Substitutions in a minibinder against a DUF3293 protein

The target is a DUF3293 domain-containing protein from Campylobacterota.

Target sequence: MRFNVIGIGDYIGKCIYDEAEDALLIDGEIVLDFKKKYKDYLKYTKFMIHSLSGREWISFQFLPQNVETLKRKFAIITAYNPKGMIYNDFLNFLRNTELESVIKAFGYESYLSIGELFDYSEKSFIIYDIEKEEALNIAKKFDQYSIFYNSGEYISITECDTGKDILKYEYKKHYK

Starting binder sequence: MKKIFKESFKRKGITYDVEYSWYETKNKKIYNLILYPSKGKIKEMQLIIDFKNKIAILKLIKII

Computed backbone of the complex, before any changes:
Amino acid sequence: MRFNVIGIGDYIGKCIYDEAEDALLIDGEIVLDFKKKYKDYLKYTKFMIHSLSGREWISFQFLPQNVETLKRKFAIITAYNPKGMIYNDFLNFLRNTELESVIKAFGYESYLSIGELFDYSEKSFIIYDIEKEEALNIAKKFDQYSIFYNSGEYISITECDTGKDILKYEYKKHYK
Amino acid sequence: MKKIFKESFKRKGITYDVEYSWYETKNKKIYNLILYPSKGKIKEMQLIIDFKNKIAILKLIKII
């Protein structure tokens, strides 16, 4: 659906917001492509995770060197900045404390992890041996847009509201 | 520590470098934008998408 953009501005031309593409258009040309930019940024997200072999980095750009880590299903979930609202460090700490309590109450093996995207970082938890649907439900309870998931066959960034993979890399298809 | 997205576009000979972040409320999505034109003043703007009323509002917050 397209919304006419009303407002005071120095912009020249007809301004429209396209809901389906999450984009701003002026005179029919895309000037800001929020959805595409978000997808582009996501592929540069990396996580410092704790595994049985120690600390490892994982991302869509590179997989961990320890293949045992990839054989276990896991999710990475944060409670930081619900629905993109910027919270201060104390509020984000309190929300992550609650998330940790929920994870522990379910009985999952979990560790602190650190997600990084360029110069931004946030604390998160890696949760081992969790099914994708349950991980999505937990993250949705904490108003998160997406999770990082490893199935044992692929990694993905998966949207909480739809269960659709925003990004997916089927690493097992490229090896045995 | 703020997740900031960056995009650029060009219109009528002026390049706009844009920094933005967003948040959502129940029925709205709000983009906070800072526009850095190649000519002219820096502008802080807000794009408010109201999904309930099917309208979008672009506000000028500040000229720097």

Every structure and binding change described here is a computational prediction, not an experimental observation.

Variant 1. The starting binder, our current lead, receives leucine in place of Tyr20, alanine in place of Lys43 and tryptophan in place of Ala56. Tyr20 touches target Phe34, Lys43 pairs with target Asp10, and Ala56 makes backbone hydrogen bonds with target Asn4 and Ile6. The model flags this trio as probably looser than the current lead. No reliable pose emerges, though tryptophan may crowd the paired backbones.

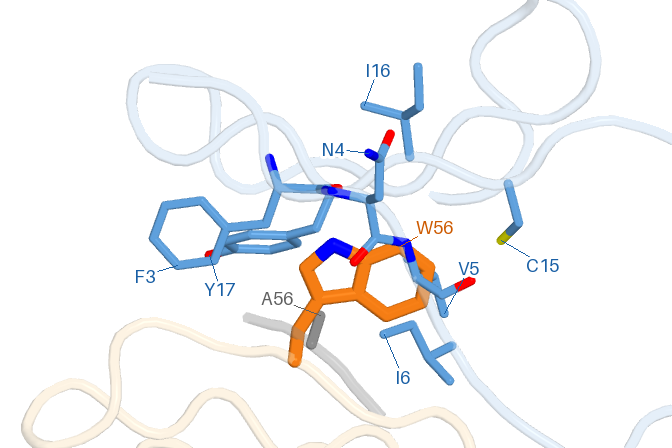
Tryptophan (orange) in place of Ala56 (gray), overlaid on the earlier pose, with target Phe3, Asn4, Val5 and Ile6 in blue. Here and below, any dashes link polar atoms that lie close in one sampled model; the discussion ignores those that don't recur across predictions.

Variant 2. Next come arginine in place of Tyr31, tyrosine in place of Phe51 and leucine in place of Ala56. Tyr31 contacts target Asp22 and Phe34, while Phe51 and Ala56 both rest against target Phe3. Carrying these substitutions, the binder is predicted to bind far worse than the current lead. Its placement is uncertain, and no single substitution can be blamed.

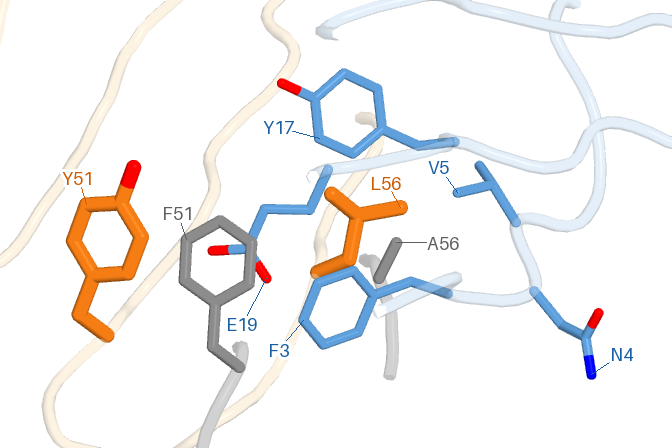
Leucine in place of Ala56 and tyrosine in place of Phe51, with target Phe3, Val5 and Glu19.

Variant 3. The binder takes leucine in place of Phe9, methionine in place of Asp50 and valine in place of Lys54. Phe9 lies against target Val31 and Leu32, Asp50 grazes target Phe3, and Lys54 meets target Met1 and Phe3. Computationally, this variant compares very unfavorably with the current lead. There are no dependable new contacts to explain why.

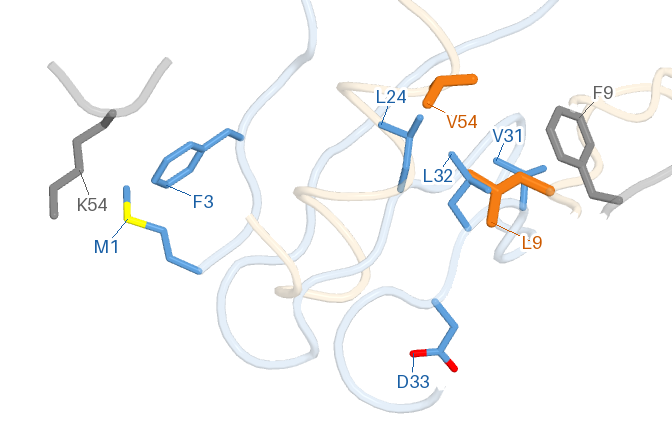
Valine in place of Lys54 and leucine in place of Phe9, overlaid near target Met1, Phe3, Val31 and Leu32.

Variant 4. The binder's second strand gets phenylalanine in place of Tyr20 and arginine in place of Trp22. The original rings touch target Phe34 and Tyr38, respectively. The prediction flags this pair as probably looser than the current lead. The pose is unresolved, but a charged side chain may suit this aromatic patch poorly.

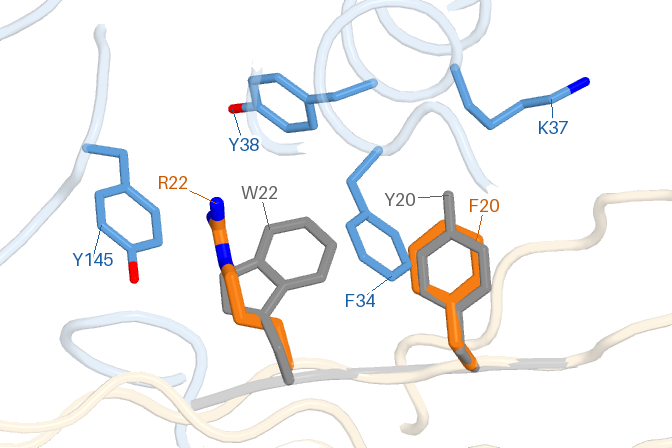
Arginine in place of Trp22 and phenylalanine in place of Tyr20, overlaid near target Phe34 and Tyr38.

Variant 5. The sole substitution is tyrosine in place of Lys29, a third-strand residue that forms a salt bridge with target Asp22. Carrying it, the binder is expected to bind worse than the current lead. No clear pose results, but neutral tyrosine cannot preserve the charge pair, which plausibly accounts for the loss.

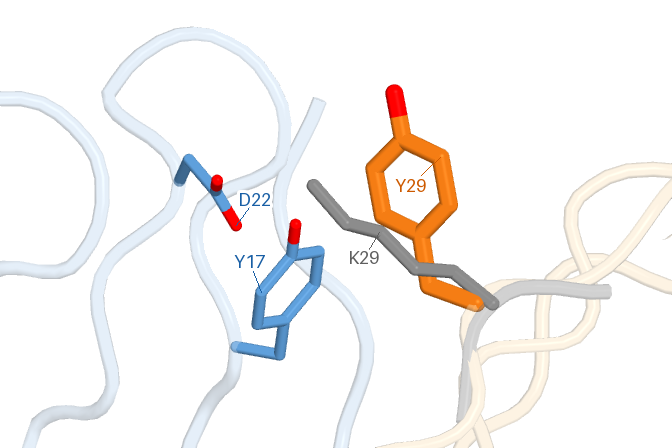
Tyrosine in place of Lys29, overlaid near target Tyr17 and Asp22.

Variant 6. The fifth strand receives valine in place of Lys54 and tryptophan in place of Ile57. Lys54 contacts target Met1 and Phe3, whereas Ile57 only brushes target Val5 and Ile6. Computed binding compares very unfavorably with that of the current lead. The geometry is uncertain, and the two effects cannot be separated.

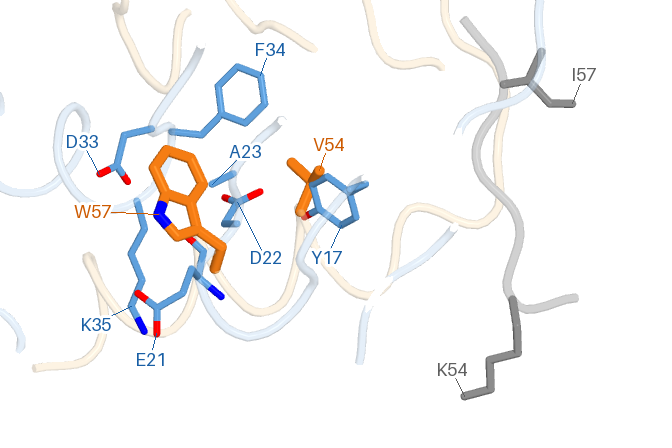
Tryptophan in place of Ile57 and valine in place of Lys54, overlaid with target Tyr17, Asp22 and Phe34.

Variant 7. Consider isoleucine in place of Tyr31, which hydrogen-bonds to target Asp22 and leans on target Phe34 from the third strand. The model flags it as probably tighter than the current lead. Ile31 keeps the Phe34 contact without the hydrogen bond. Elsewhere, binder Lys6 gains a backbone hydrogen bond to target Lys37, and binder Glu7 trades its bond to target Asp33 for a salt bridge with that lysine. A compact, strand-favoring side chain may let the sheet settle more comfortably. This variant becomes the current lead.

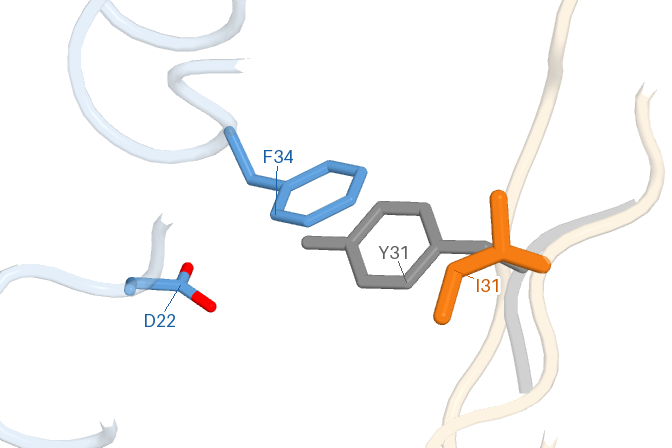
Isoleucine in place of Tyr31, with target Asp22 and Phe34.

Variant 8. The binder now takes phenylalanine in place of Trp22 and glutamate in place of Lys54. In the current lead, these positions touch target Phe34 and Met1, respectively. Carrying both, the binder is predicted to bind far worse. With no trustworthy pose, the smaller ring and the reversed charge both remain possible causes.

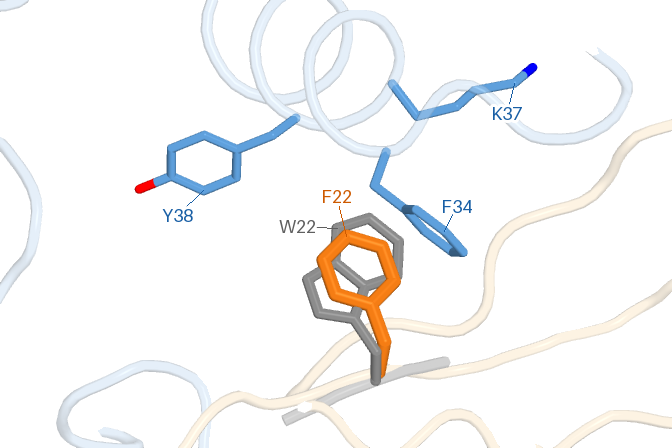
Phenylalanine in place of Trp22, overlaid near target Phe34, Lys37 and Tyr38.

Variant 9. This variant has phenylalanine in place of Leu33 and isoleucine in place of Leu58. Leu33 grazes target Leu32, and Leu58 makes backbone hydrogen bonds with target Ile6 and Ile8. Computationally, it binds comparably to the current lead, which is retained. Binder Phe33 finds no consistent partner, while Ile58 keeps the Ile6 bond, loses the Ile8 bond and touches target Val5. These changes may roughly cancel.

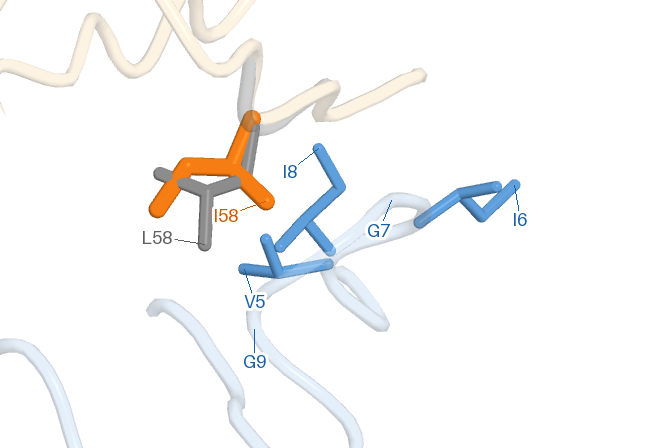
Isoleucine in place of Leu58, with the old binder overlaid near target Val5, Ile6 and Ile8.

Variant 10. Now take arginine in place of Tyr20, whose ring rests on target Leu32 and Phe34. The prediction flags it as probably much looser than the current lead. No pose is dependable, but these nonpolar neighbors likely suit tyrosine better than a flexible, charged chain. Hydrophobicity alone may not suffice, since leucine and phenylalanine here also appear in weaker variants, albeit alongside other substitutions.

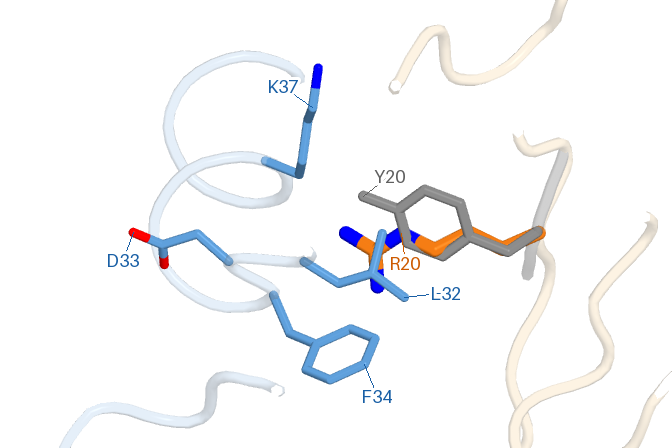
Arginine in place of Tyr20, overlaid near target Leu32, Phe34 and Lys37.

Variant 11. The substitution is leucine in place of Lys54, which lies against target Met1. Carrying it, the binder is modelled as binding far worse than the current lead, with no settled placement. Like valine and glutamate before it, leucine removes the positive charge, so that charge or lysine's reach may matter. The Met1 contact alone does not explain so large an effect.

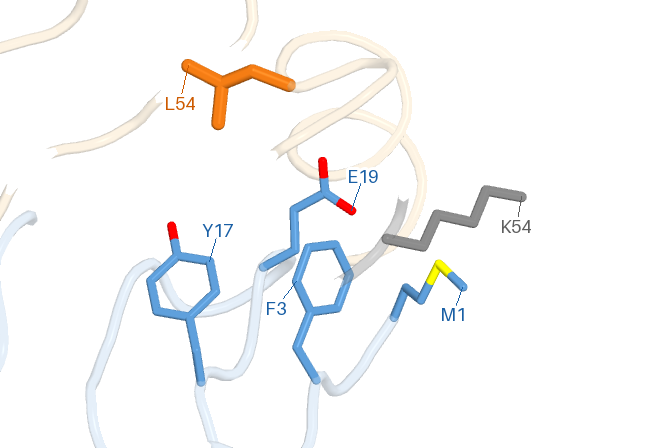
Leucine in place of Lys54, overlaid near target Met1, Phe3 and Glu19.

Variant 12. The binder receives glutamine in place of Lys2, lysine in place of Arg11 and phenylalanine in place of Leu33. Lys2 and Leu33 only skim target Tyr120 and Leu32, respectively. Arg11 contacts target Ile12 and Ile26 and forms a salt bridge with target Asp27. Computationally, this variant compares favorably with the current lead and replaces it. Gln2 rests on target Asn81 and Gly84, Lys11 bonds to the backbone of target Ile26 and pairs with target Glu29, and Phe33 brushes target Ile86. The new contacts at positions 2 and 11 may help, though neither substitution is tested alone.

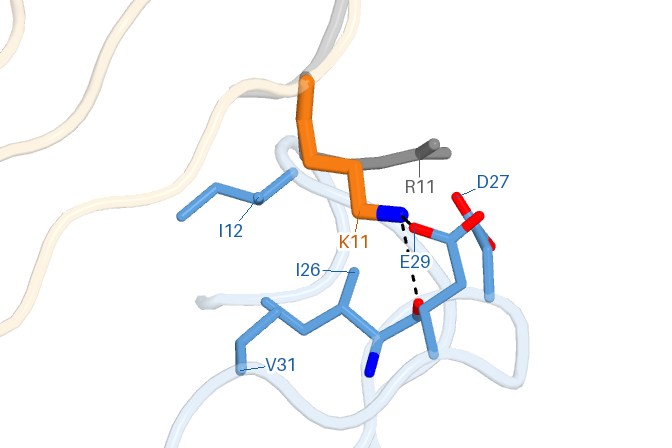
Lysine in place of Arg11, with the old binder overlaid near target Ile26, Asp27 and Glu29.

Variant 13. Next are tyrosine in place of binder Met1 and glutamate in place of Tyr20. The methionine touches target Tyr41 and Phe47, and its backbone bonds to target Gln144 and Ser146. Tyr20 covers target Leu32 and Phe34. The model flags the pair as probably much looser than the current lead. Although the pose is unclear, charge at position 20 is again a plausible cause, and the first position may contribute too.

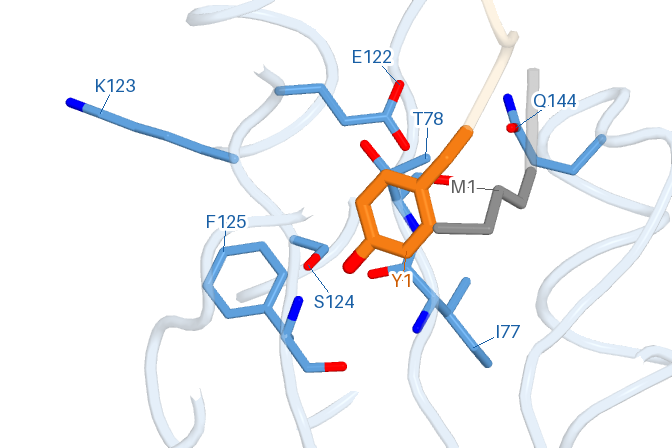
Tyrosine in place of binder Met1, overlaid near target Thr78, Glu122 and Gln144.

Variant 14. This combines valine in place of Glu7, threonine in place of Ser21 and arginine in place of Trp22. Glu7 pairs with target Lys37, Ser21 meets target Gly84, and Trp22 spans target Phe34, Lys37 and Tyr38. Carrying all three, the binder is predicted to bind far worse than the current lead. Val7 touches Lys37 without a salt bridge, Thr21 bonds to the Gly84 backbone, and Arg22 pairs with target Asp22 while keeping only Tyr38 of the former partners. New polar bonds apparently fail to repay the lost ring packing and charge pair.

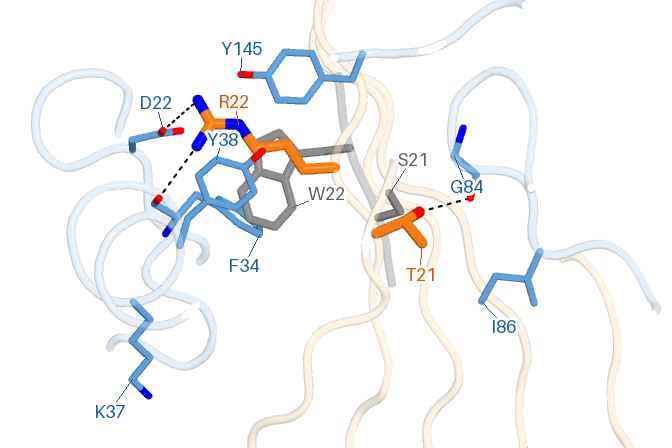
Arginine in place of Trp22 and threonine in place of Ser21, with target Asp22, Tyr38 and Gly84.

Variant 15. The binder takes isoleucine in place of Phe5 and valine in place of Lys12. Phe5, on the first strand, sits against target Lys37, Tyr41 and Leu117, while the loop residue Lys12 grazes target Tyr11 and Ile12. Computed binding compares very unfavorably with that of the current lead. Loss of the well-packed ring is the likelier cause, but no reliable pose confirms it.

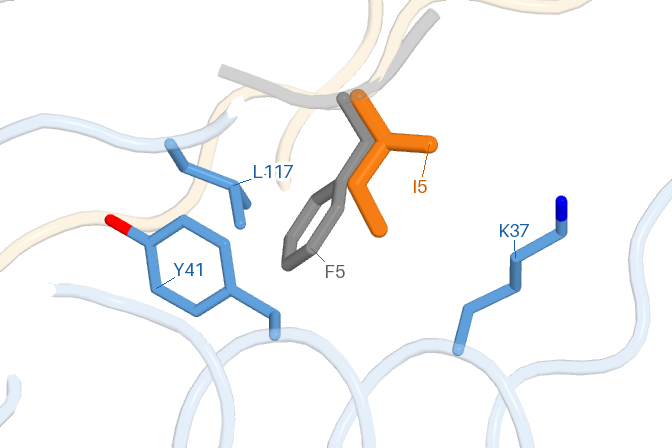
Isoleucine in place of Phe5, with target Lys37, Tyr41 and Leu117.

Variant 16. Here phenylalanine in place of Trp22 appears alone, at a position touching target Phe34, Lys37 and Tyr38. The prediction flags it as probably much looser than the current lead. The new contacts are uncertain, but aromatic character alone seems insufficient. Tryptophan's broad double ring may cover this patch as neither phenylalanine nor arginine can.

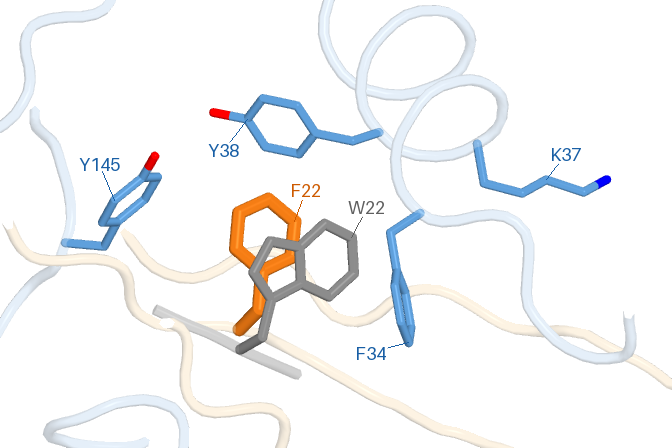
Phenylalanine in place of Trp22, with target Phe34, Lys37 and Tyr38.

Variant 17. The substitutions are tyrosine in place of Lys3, methionine in place of Phe9 and asparagine in place of Leu47. Lys3 touches target Tyr41, Leu117 and Tyr120 and pairs with target Glu122. Phe9 meets target Ile26 and Val31, and Leu47 meets target Val5 and Leu24. Carrying these changes, the binder is expected to bind worse than the current lead. Tyr3 exchanges the salt bridge for hydrogen bonds to target Tyr41 and Thr45, Met9 keeps the same partners, and Asn47 scarcely reaches its neighbors. Lost nonpolar packing at position 47 may outweigh any gains.

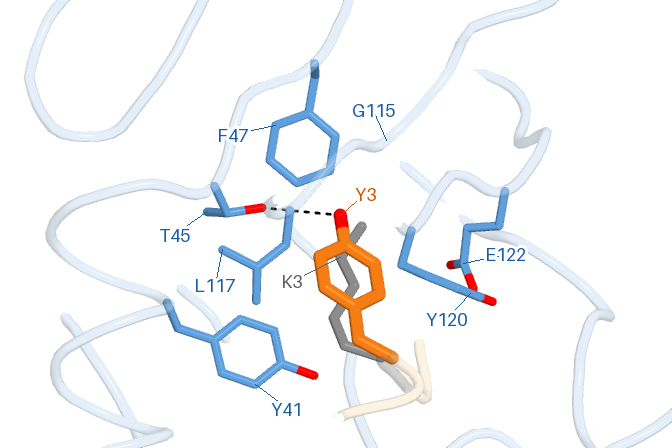
Tyrosine in place of Lys3, with target Tyr41, Thr45, Tyr120 and Glu122.

Variant 18. The binder receives isoleucine in place of Lys3 and valine in place of Leu58. Lys3 pairs with target Glu122 beside target Tyr41, Leu117 and Tyr120, and Leu58 shares a backbone hydrogen bond with target Ile6. Computationally, this variant compares favorably with the current lead and takes over. Ile3 keeps the packing without the salt bridge, while Val58 retains the backbone bond and adds contact with target Gly7 and Ile8. Binder Gln2 gains backbone bonds to target Asn81 and Tyr120. Compact branched side chains may seat these segments better, though the credit cannot be divided.

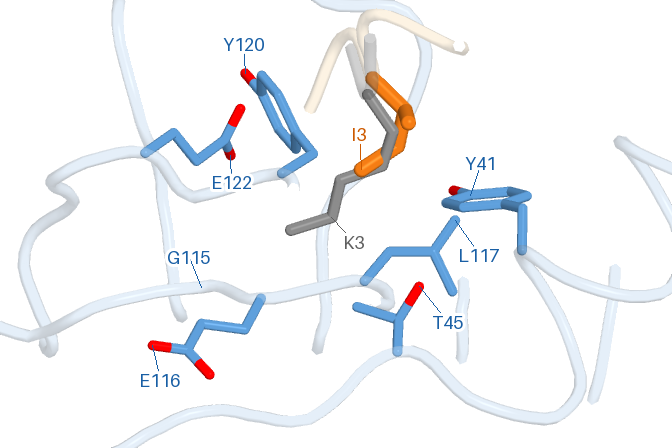
Isoleucine in place of Lys3, with target Tyr41, Leu117, Tyr120 and Glu122.

Variant 19. Tyrosine in place of Ile31 restores the starting residue at a position touching target Phe34. The model flags it as probably looser than the current lead. The hydrogen bond to target Asp22 returns, but binder Glu7 gives up its salt bridge with target Lys37 and bonds again to the backbone of target Asp33. This mirrors variant 7, suggesting that position 31 influences how the first strand sits.

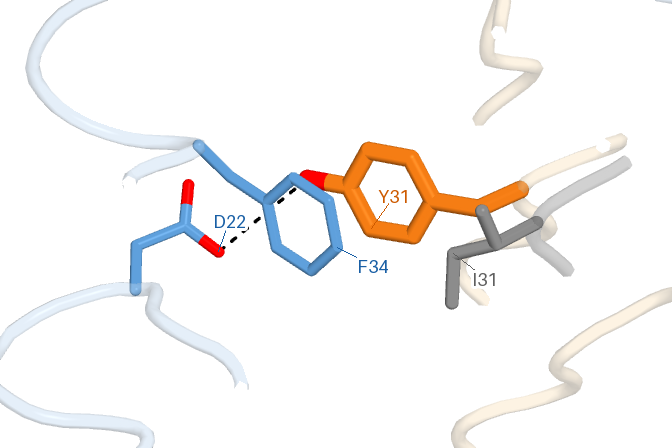
Tyrosine in place of Ile31, with target Asp22 and Phe34.

The best design overall is variant 18, which carries Gln2, Ile3, Lys11, Ile31, Phe33 and Val58 and is predicted to bind far better than the starting binder.

Final binder sequence: MQIIFKESFKKKGITYDVEYSWYETKNKKIINFILYPSKGKIKEMQLIIDFKNKIAIVKLIKII

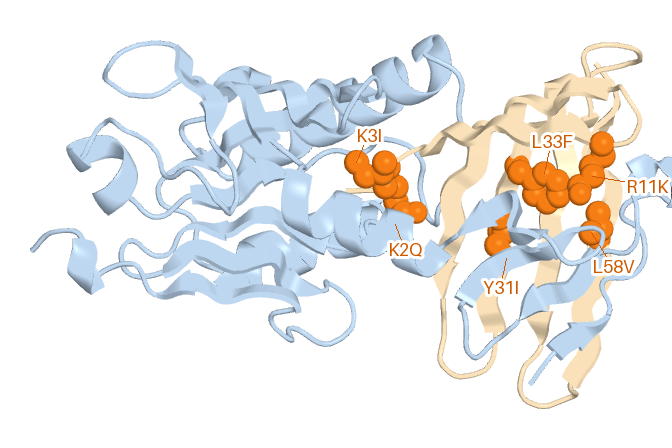
The final complex, with the target pale blue, the binder pale orange and side chains that differ from the start as orange spheres.

The predictions favor a binder that covers the region around target Phe34 with tyrosine at position 20, tryptophan at 22 and a compact isoleucine at 31. They also favor lysine at 29, opposite target Asp22, and at 54, beside target Met1. Single substitutions support each of these choices.

Evidence elsewhere comes from combined substitutions and is less direct. It favors binder Met1, Ile3 and Phe5 as nonpolar cover around target Tyr41, with polar Gln2 beside target Asn81. Binder Glu7 and Lys11 complement the charges of target Lys37 and Glu29, and binder Phe9 and Leu47 supply hydrophobic packing. Small residues such as Ala56 and Val58 appear to suit the binder strand that pairs with the backbone of target Ile6.

The predictions argue against charge at binder position 20, a smaller ring at 22, tyrosine at 31 and loss of Lys29 or Lys54, and more tentatively against bulk at 56 or polarity at 47. On this surface they tend to reward a close nonpolar fit over an extra polar bond that disturbs it.